# A nanobody against a BLUF domain protein

Our target is a BLUF domain protein from Alphaproteobacteria.

Target sequence: MHRFVYVSTAKQDLTAQQIADIAGACHRNNRRAGLTGMLVAHQGRFLHILEGDEAAIRRRAEKIQHDPRHGDFKVLQAREIQMRAFLDWVFVHETPAALPLFGGVKVQPLRALLPINSPLRGRDLTVRHLVRDFLASFKQLLAA

Starting nanobody, numbered sequentially along the chain: EVQLVESGGGLVQAGGSLRLSCVASGIDISRTVTAWYRQPPGNERDWVATIYKEYTRYADSVKGRFTVSRDNAKNTLYLQMNSLEPEDTATYYCWDDDDDIWGQGTLVTVSS

In silico complex, binder last:
């Protein structure tokens, strides 16, 4: 069992449709590969956590790294794990109701991730710290 | 059914050019991320180039020599390969992210 965590920055202002297309493709590909985790998209930045088979993660990560829709790709964690922190793959966005999501994508609003004890952050302490650091990097998101 | 079919491979001398085609059916490549990969004999599949709308990205080994493009009316992805070198010898595959699907490949052989 393996976990892969990265952050990246959108290369352009993405439309609601383009964000929905990203979430949909991730959902289908991750479900097909048996991968679970979370994708957080906020203000043109992404945090993505993937858990599952190491070979499947490596194949997915290689394709993600070459995707021209984002840059500044940075791996925050890549290691063997004994237990998944995430049972499903979930997309987190500030205003998910405004997105044309389709095909059973599990989605949560960003506000559900904000509490320090939010169950959406998973049970693994290192993952919870990475989520905290990502959220803290946005001006005023946690100050409200 | 989603299907990708490559064509245009063949034998070419070093310094020469080829254009590869990948015809897609069952998906609309104008809305997806599509890419070319290649597998040199006896080696793993290597990334070559990716396109999404007008945005492209290239492997360092092909930058300046290869150009990925598409024709949305024909639902076709292209790879223009110039200044070919023997190291470019490989089976070339197209790939689409939406369904994580591969074509069957087309062989390119570059002779010295």
């Amino acid at each position: 069992m393996h976990r892969f965590v990265y952050v990246s920055t959108a290369k352009q202002d993405l439309t609601a449709q383009q964000i929905a297309d990203i979430a949909g493709a991730c959902h289908r590909n991750n479900r097909r590969a048996g991968l679970t985790g979370m994708l957080v998209a906020h203000q043109g930045r992404f945090l993505h956590i993937l858990e599952g088979d190491e070979a499947a993660i490596r194949r997915r990560a290689e394709k993600i790294q070459h995707d021209p829709r984002h840059g500044d790709f940075k791996v925050l964690q890549a290691r063997e794990i004994q237990m998944r922190a995430f049972l499903d793959w979930v997309f987190v966005h500030e205003t998910p109701a405004a997105l044309p999501l389709f095909g059973g994508v599990k989605v949560q609003p960003l506000r559900a991730l904000l509490p320090i004890n939010s169950p959406l952050r998973g049970r693994d302490l290192t993952v919870r710290h990475l989520v905290r650091d990502f959220l803290a990097s946005f001006k005023q998101l946690l100050a409200a | 059914e989603v299907q990708l079919v490559e064509s245009g491979g063949g034998l070419v001398q070093a310094g020469g050019s080829l254009r590869l085609s990948c015809v897609a059916s069952g998906i609309d490549i104008s809305r997806t991320v599509t890419a070319w990969y290649r597998q040199p004999p006896g080696n793993e599949r290597d990334w070559v180039a990716t396109i999404y709308k007008e945005y492209t990205r290239y492997a360092d080994s092909v930058k300046g020599r290869f150009t990925v493009s598409r024709d949305n009316a024909k639902n076709t992805l292209y790879l223009q390969m110039n200044s070919l070198e023997p190291e470019d010898t490989a089976t070339y595959y197209c790939w689409d992210d939406d369904d994580d699907i591969w074509g069957q490949g087309t062989l390119v052989t570059v002779s010295s």

Every structure and binding outcome here is a computed prediction, and none has been measured.

## Charged side chains in the CDR loops

We begin with Arg31→Asp/Asp100→Thr, made on the starting design, our first reference. The binder's Arg31, in CDR1, forms a salt bridge with the target's Asp21, and Asp100, in CDR3, forms one with the target's Lys63. Applied to this binder, the pair is predicted to be very detrimental to binding. No reliable pose emerges, so we have no new contacts to inspect. Plausibly, one mutation sets acid against acid while the other leaves a lysine without its partner, but we cannot apportion the blame.

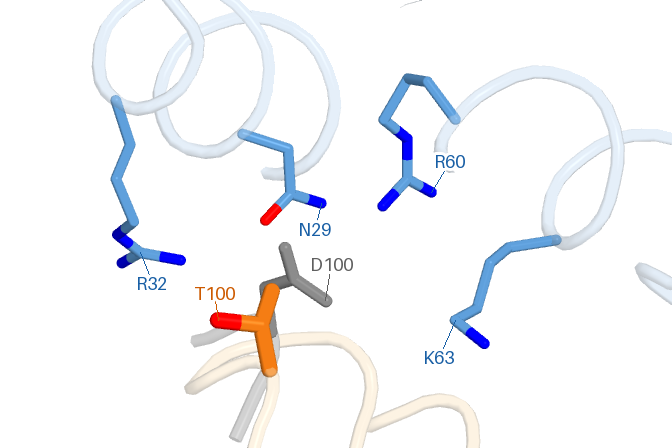
Asp100→Thr near the target's Asn29, Arg32, Arg60 and Lys63, with the old side chain gray, the new one orange and target residues blue. Dashes in these pictures mark polar contacts in a single prediction; the description keeps to bonds found in a majority of the models.

Next comes Arg57→Thr/Asp99→Trp. Arg57, in CDR2, hydrogen-bonds to the target's backbone at Gln65, Asp67 and His70 and rests against His66, though it lies near the like-charged Lys11. Asp99 uses its own backbone to bond to the target's Arg32. Versus the reference, this variant is probably the weaker binder. Trp99 keeps the backbone bond and leans on Arg32, but Thr57 reaches only the backbone of His66, and the binder's Asp97 loses its salt bridge to Arg60. The shorter reach at 57 is a reasonable suspect, although two things have changed at once.

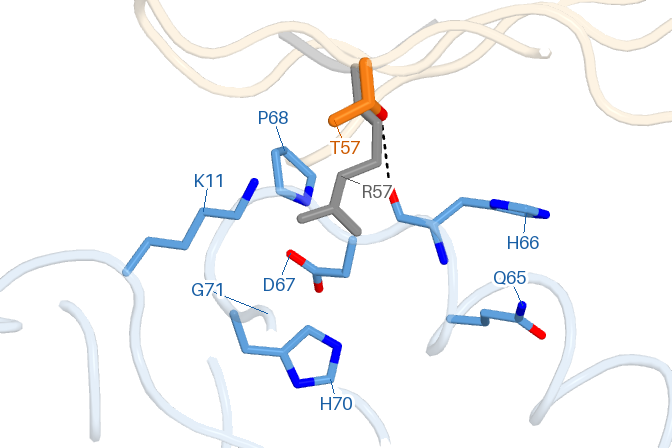
Arg57→Thr beside the target's Lys11 and the stretch from Gln65 to Gly71.

Now take Asp98→Tyr alone. This CDR3 aspartate holds the target's Arg28 through a salt bridge and a backbone hydrogen bond. The binding outlook is likely positive, and the variant becomes our reference. Tyr98 keeps the backbone bond and lies against Arg28. Notice that the gain comes despite losing that salt bridge and the one between Asp97 and the target's Arg60. An arginine offers a broad surface as well as a charge, and covering it with a ring may be worth more than an exposed ion pair.

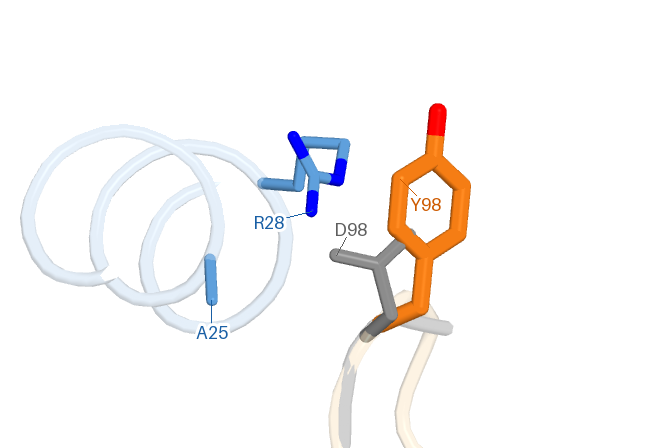
Asp98→Tyr with the target's Ala25 and Arg28.

We return to CDR2 with Arg57→Gln. In the new reference, the arginine touches the target's Pro68 and bonds to the backbone of His70, still close to Lys11. The prediction for this mutation is that it weakens binding. Gln57 stays against Pro68 and removes the like-charge pairing, but the backbone bond is gone. Apparently the arginine's long reach and hydrogen-bond donors outweigh any repulsion from the lysine.

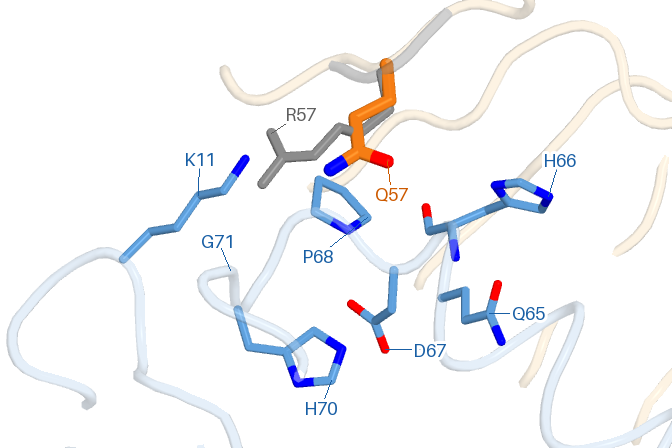
Arg57→Gln among the target's Lys11, Pro68, His70 and neighboring residues.

What about Asp99→Thr? With Tyr98 next door, Asp99 now forms salt bridges with the target's Arg28 and Arg32, besides touching Arg32 and bonding to it through the backbone. Relative to the reference, the mutation is likely detrimental to binding. Thr99 retains only the backbone bond. Elsewhere, the binder's Asp97 regains Arg60 and Arg57 shifts from Pro68 to His66, without making up the loss. So neighboring aspartates need not be equally dispensable: this one seems to matter for its charge.

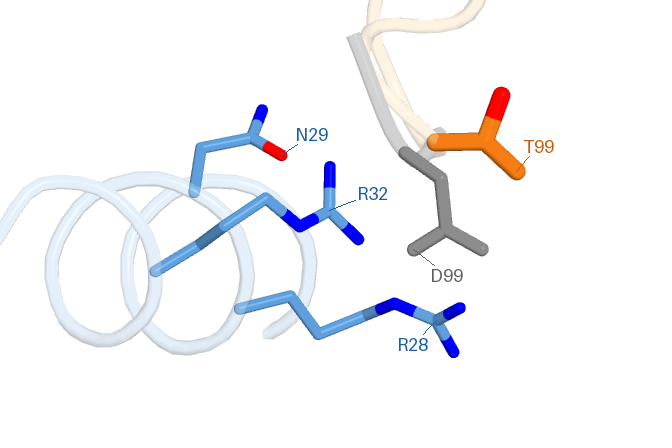
Asp99→Thr facing the target's Arg28, Asn29 and Arg32.

## Position 52 and the flanking loops

The next trial is Tyr52→Glu/Lys53→Asn. The binder's Tyr52 hydrogen-bonds to the target's Gln18 and sits against Pro68 and Arg69, while Lys53 only grazes Gln18. This variant is predicted to be a much weaker binder than the reference. Asn53 is as peripheral as the lysine was, and Glu52 keeps only the contact with Arg69. You might expect an acid to suit an arginine, but no salt bridge appears. The lost aromatic surface is the likelier explanation, though it is not tested alone.

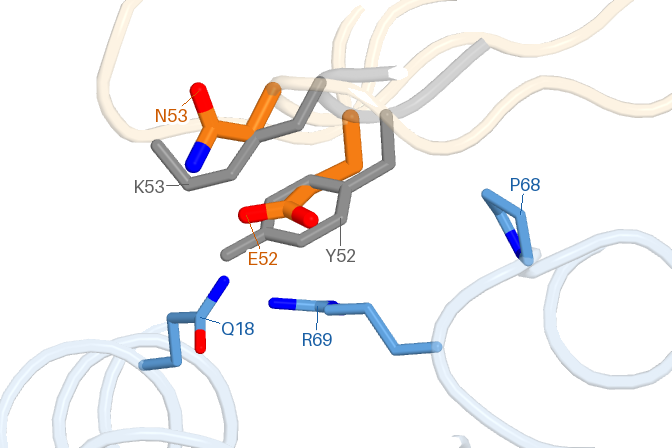
Tyr52→Glu/Lys53→Asn with the target's Gln18, Pro68 and Arg69.

Consider Ile51→Met/Arg57→Gln. Ile51 just brushes the target's Pro68, and Arg57 has its contact with Pro68 and its bond to the His70 backbone. Applied to this binder, the combination is expected to do severe harm to binding. Gln57 again keeps only Pro68, and Met51 makes no lasting contact. Since Arg57→Gln alone costs less, the methionine appears to add damage. The contacts hardly explain why; perhaps Ile51 supports the shape of CDR2.

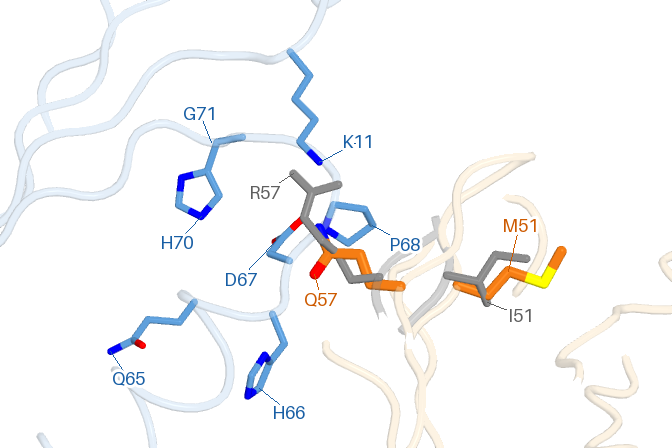
Ile51→Met/Arg57→Gln near the target's Lys11 and the stretch from Gln65 to Gly71.

With Tyr52→Glu/Tyr98→Leu we change two rings together, one against the target's Gln18, Pro68 and Arg69, the other against its Arg28. Versus the reference, this is probably a far weaker binder. The model finds no dependable pose. Removing broad contacts in two loops could account for that, but Glu52 has already appeared in a large loss, so we learn little about leucine at 98.

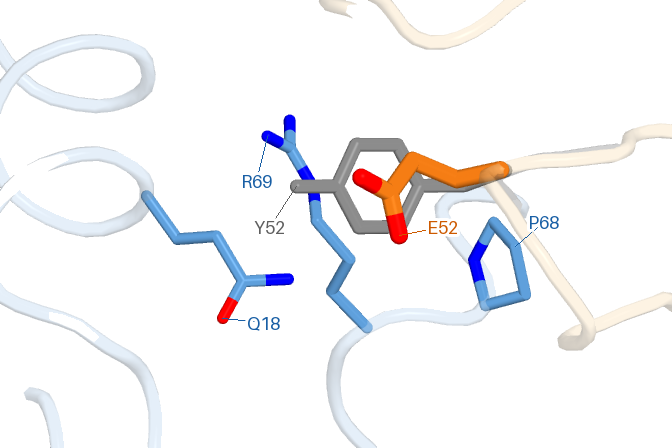
Tyr52→Glu by the target's Gln18, Pro68 and Arg69.

Over in CDR3, we try Tyr98→Lys/Asp100→Gln. Tyr98 covers the target's Arg28 and bonds to it through the backbone, and Asp100 now bridges to both Arg60 and Lys63. The binding outlook is likely very negative. Lys98 still touches Arg28 but loses the hydrogen bond, and Gln100 merely rests on Asn29. The binder's Asp97 picks up Arg60, while CDR2 rearranges, with Tyr52 leaving Pro68 and Tyr55 trading Gln12 for Lys11. Adding a positive charge and removing a negative one probably suits this basic surface poorly.

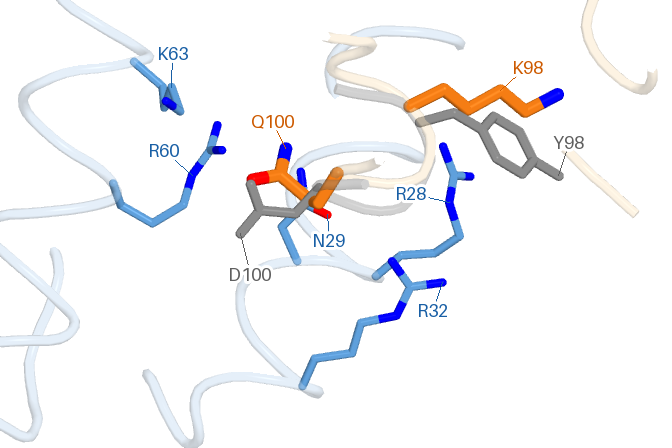
Tyr98→Lys/Asp100→Gln with the target's Arg28, Asn29, Arg32, Arg60 and Lys63.

Then we have Val33→Ala/Tyr52→Trp. Val33, in CDR1, touches the target's Arg69, as does Tyr52, which also meets Pro68 and bonds to Gln18. The prediction for this pair is that it strengthens binding, so it joins Tyr98 in the reference. Trp52 gives up the hydrogen bond and Pro68 but spreads across Leu14, Gln18 and Arg69. Ala33 only skims Asp67 and Arg69. Nearby, the binder's Tyr55 moves from Gln12 to Lys11, and Arg57 is no longer close to that lysine. The larger ring may bury more surface, with alanine making room, but neither mutation can take the credit alone.

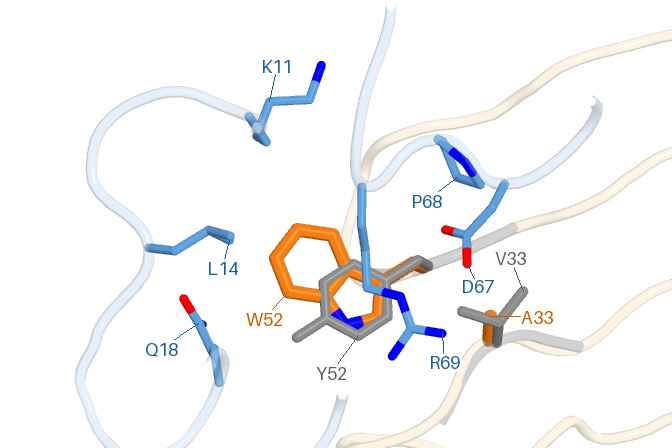
Val33→Ala/Tyr52→Trp with the target's Lys11, Leu14, Gln18, Asp67, Pro68 and Arg69.

## The partners of the target's Asp21 and Arg69

We move to Arg31→Lys/Thr56→Tyr. Arg31 still pairs with the target's Asp21, and Thr56, in CDR2, has no consistent contact. Relative to the reference, the pair is likely detrimental to binding. Lys31 hardly reaches Asp21, and Tyr56 only brushes Pro68. Keeping the charge does not keep the salt bridge, presumably because lysine is shorter and lacks arginine's forked tip.

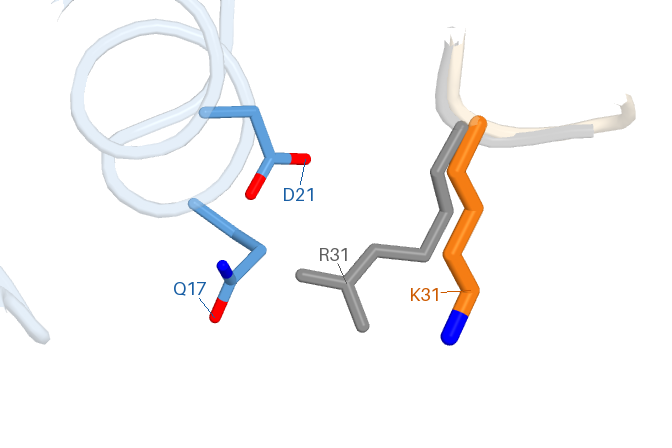
Arg31→Lys next to the target's Gln17 and Asp21.

Now for Asp97→Gly. This CDR3 aspartate forms a salt bridge with the target's Arg69 and a backbone bond to Asn29, but also sits near the like-charged Asp67. The variant is predicted to be a weaker binder than the reference. Gly97 keeps the backbone bond and loses the salt bridge, and the binder's Asp100 loses its own backbone bond to Asn29. In CDR2, Trp52 gains Gln12 and Arg57 edges back toward Lys11. The attraction to Arg69 seems to outweigh the repulsion from Asp67, and glycine may also loosen the loop.

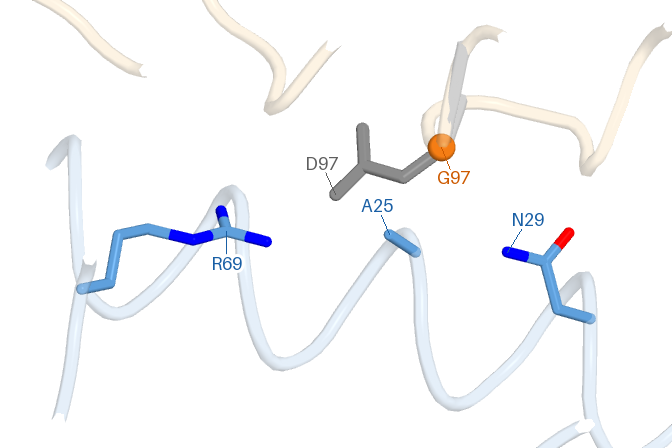
Asp97→Gly with the target's Ala25, Asn29 and Arg69.

Thr56→Tyr/Asp97→Gly combines a change at a position with no stable contact and the same change at Arg69's partner. Applied to this binder, it is predicted to be detrimental to binding. CDR3 loses what it lost with glycine alone. Tyr56 again just grazes the target's Pro68, Tyr55 recovers its contacts with Gln12, and Arg57 again nears Lys11. The added ring offers no evident rescue, probably because it covers so little of the target.

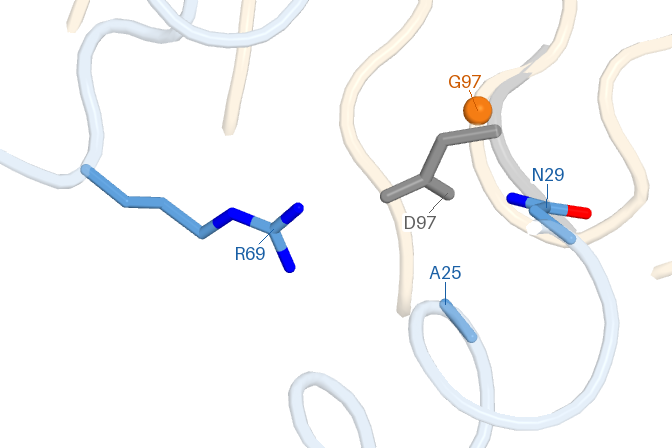
Asp97→Gly, from the variant also carrying Thr56→Tyr, beside the target's Ala25, Asn29 and Arg69.

In Arg31→Lys/Asp97→Gly, the old residues are the salt-bridge partners of the target's Asp21 and Arg69. Versus the reference, this variant is probably much the weaker binder. Both bridges disappear, along with Asp100's backbone bond to Asn29. The loss is larger than with Asp97→Gly alone, which gives us better evidence that lysine at 31 has a cost of its own.

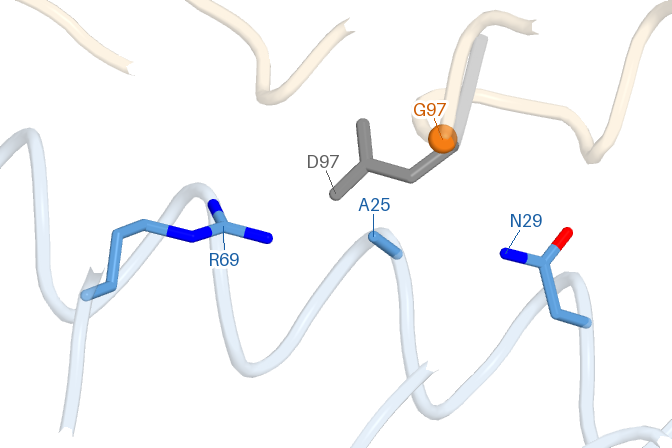
Asp97→Gly, from the variant also carrying Arg31→Lys, near the target's Ala25, Asn29 and Arg69.

## Around the target's Pro68

Let's look at Thr50→Arg. This small CDR2 residue rests against the target's Pro68. The binding outlook is likely very negative. Yet Arg50 forms a salt bridge with Asp67, bonds to the backbone of Lys63, and touches His66, Asp67 and Pro68. It also brings its charge close to Arg69. That repulsion, perhaps with crowding in a space suited to threonine, may be the cause. More contacts need not mean a better interface.

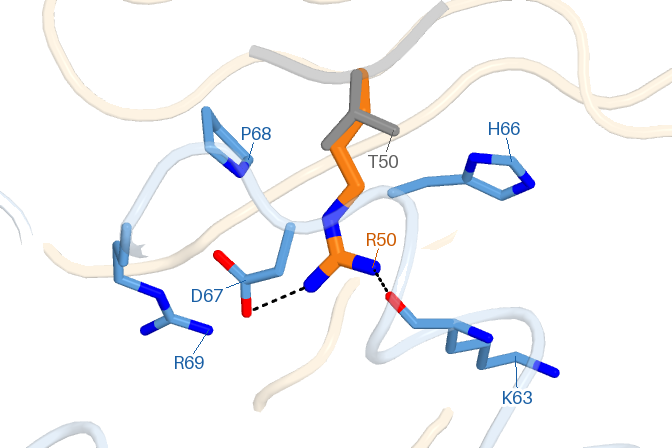
Thr50→Arg among the target's Lys63, His66, Asp67, Pro68 and Arg69.

Our next pair is Arg57→Leu/Asp100→Asn. In this reference, Arg57 bonds to the target's backbone at Gln65, Asp67 and His70 and touches Pro68. Asp100 bridges to Arg60 and Lys63, with a backbone bond to Asn29. The prediction is that these mutations greatly weaken binding, and no trustworthy pose results. Leucine's side chain cannot donate hydrogen bonds, and asparagine has aspartate's shape without its charge, so both may contribute.

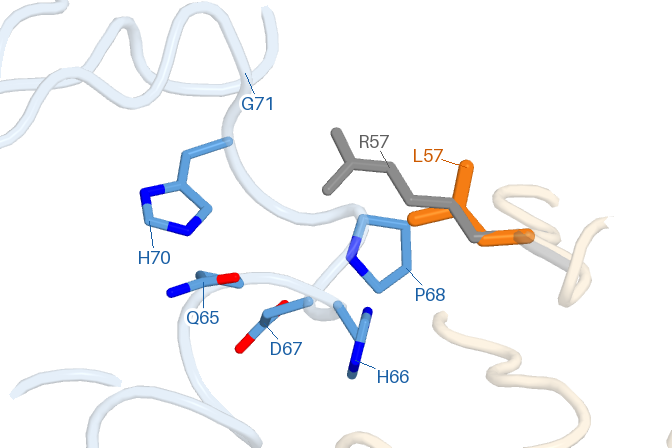
Arg57→Leu, overlaid on the reference pose, with the target's Gln65, His66, Asp67, Pro68, His70 and Gly71.

## The whole interface

The best design carries Val33→Ala/Tyr52→Trp/Asp98→Tyr. It is predicted to bind far better than the start, with a confidently modelled interface.

Final sequence: EVQLVESGGGLVQAGGSLRLSCVASGIDISRTATAWYRQPPGNERDWVATIWKEYTRYADSVKGRFTVSRDNAKNTLYLQMNSLEPEDTATYYCWDDYDDIWGQGTLVTVSS

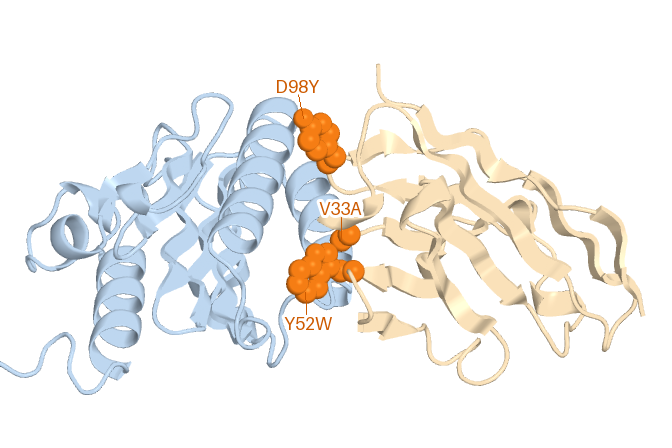
The final complex, with the target pale blue, the binder pale orange and the side chains that differ from the start as orange spheres.

So what does this target want? The predictions favor aromatic rings at two binder positions: tyrosine at 98 against the target's Arg28, and tryptophan at 52, together with alanine at 33, across Leu14, Gln18 and Arg69. They favor keeping acids at 97 for Arg69, at 99 for Arg28 and Arg32, and at 100 for Arg60 and Lys63, though position 100 is only ever changed in combination. Arginine is preferred at 31, to reach the target's Asp21, and at 57, to bond to the backbone from Gln65 to His70. The binder's Tyr37, Trp47, Tyr55 and Trp95 also make contact, but remain untested.

The predictions argue against shortening those arginines, neutralizing those acids, or putting an acid at 52. They also favor keeping Ile51 and a small residue at 50, and keeping new positive charge away from the target's Arg28 and Arg69.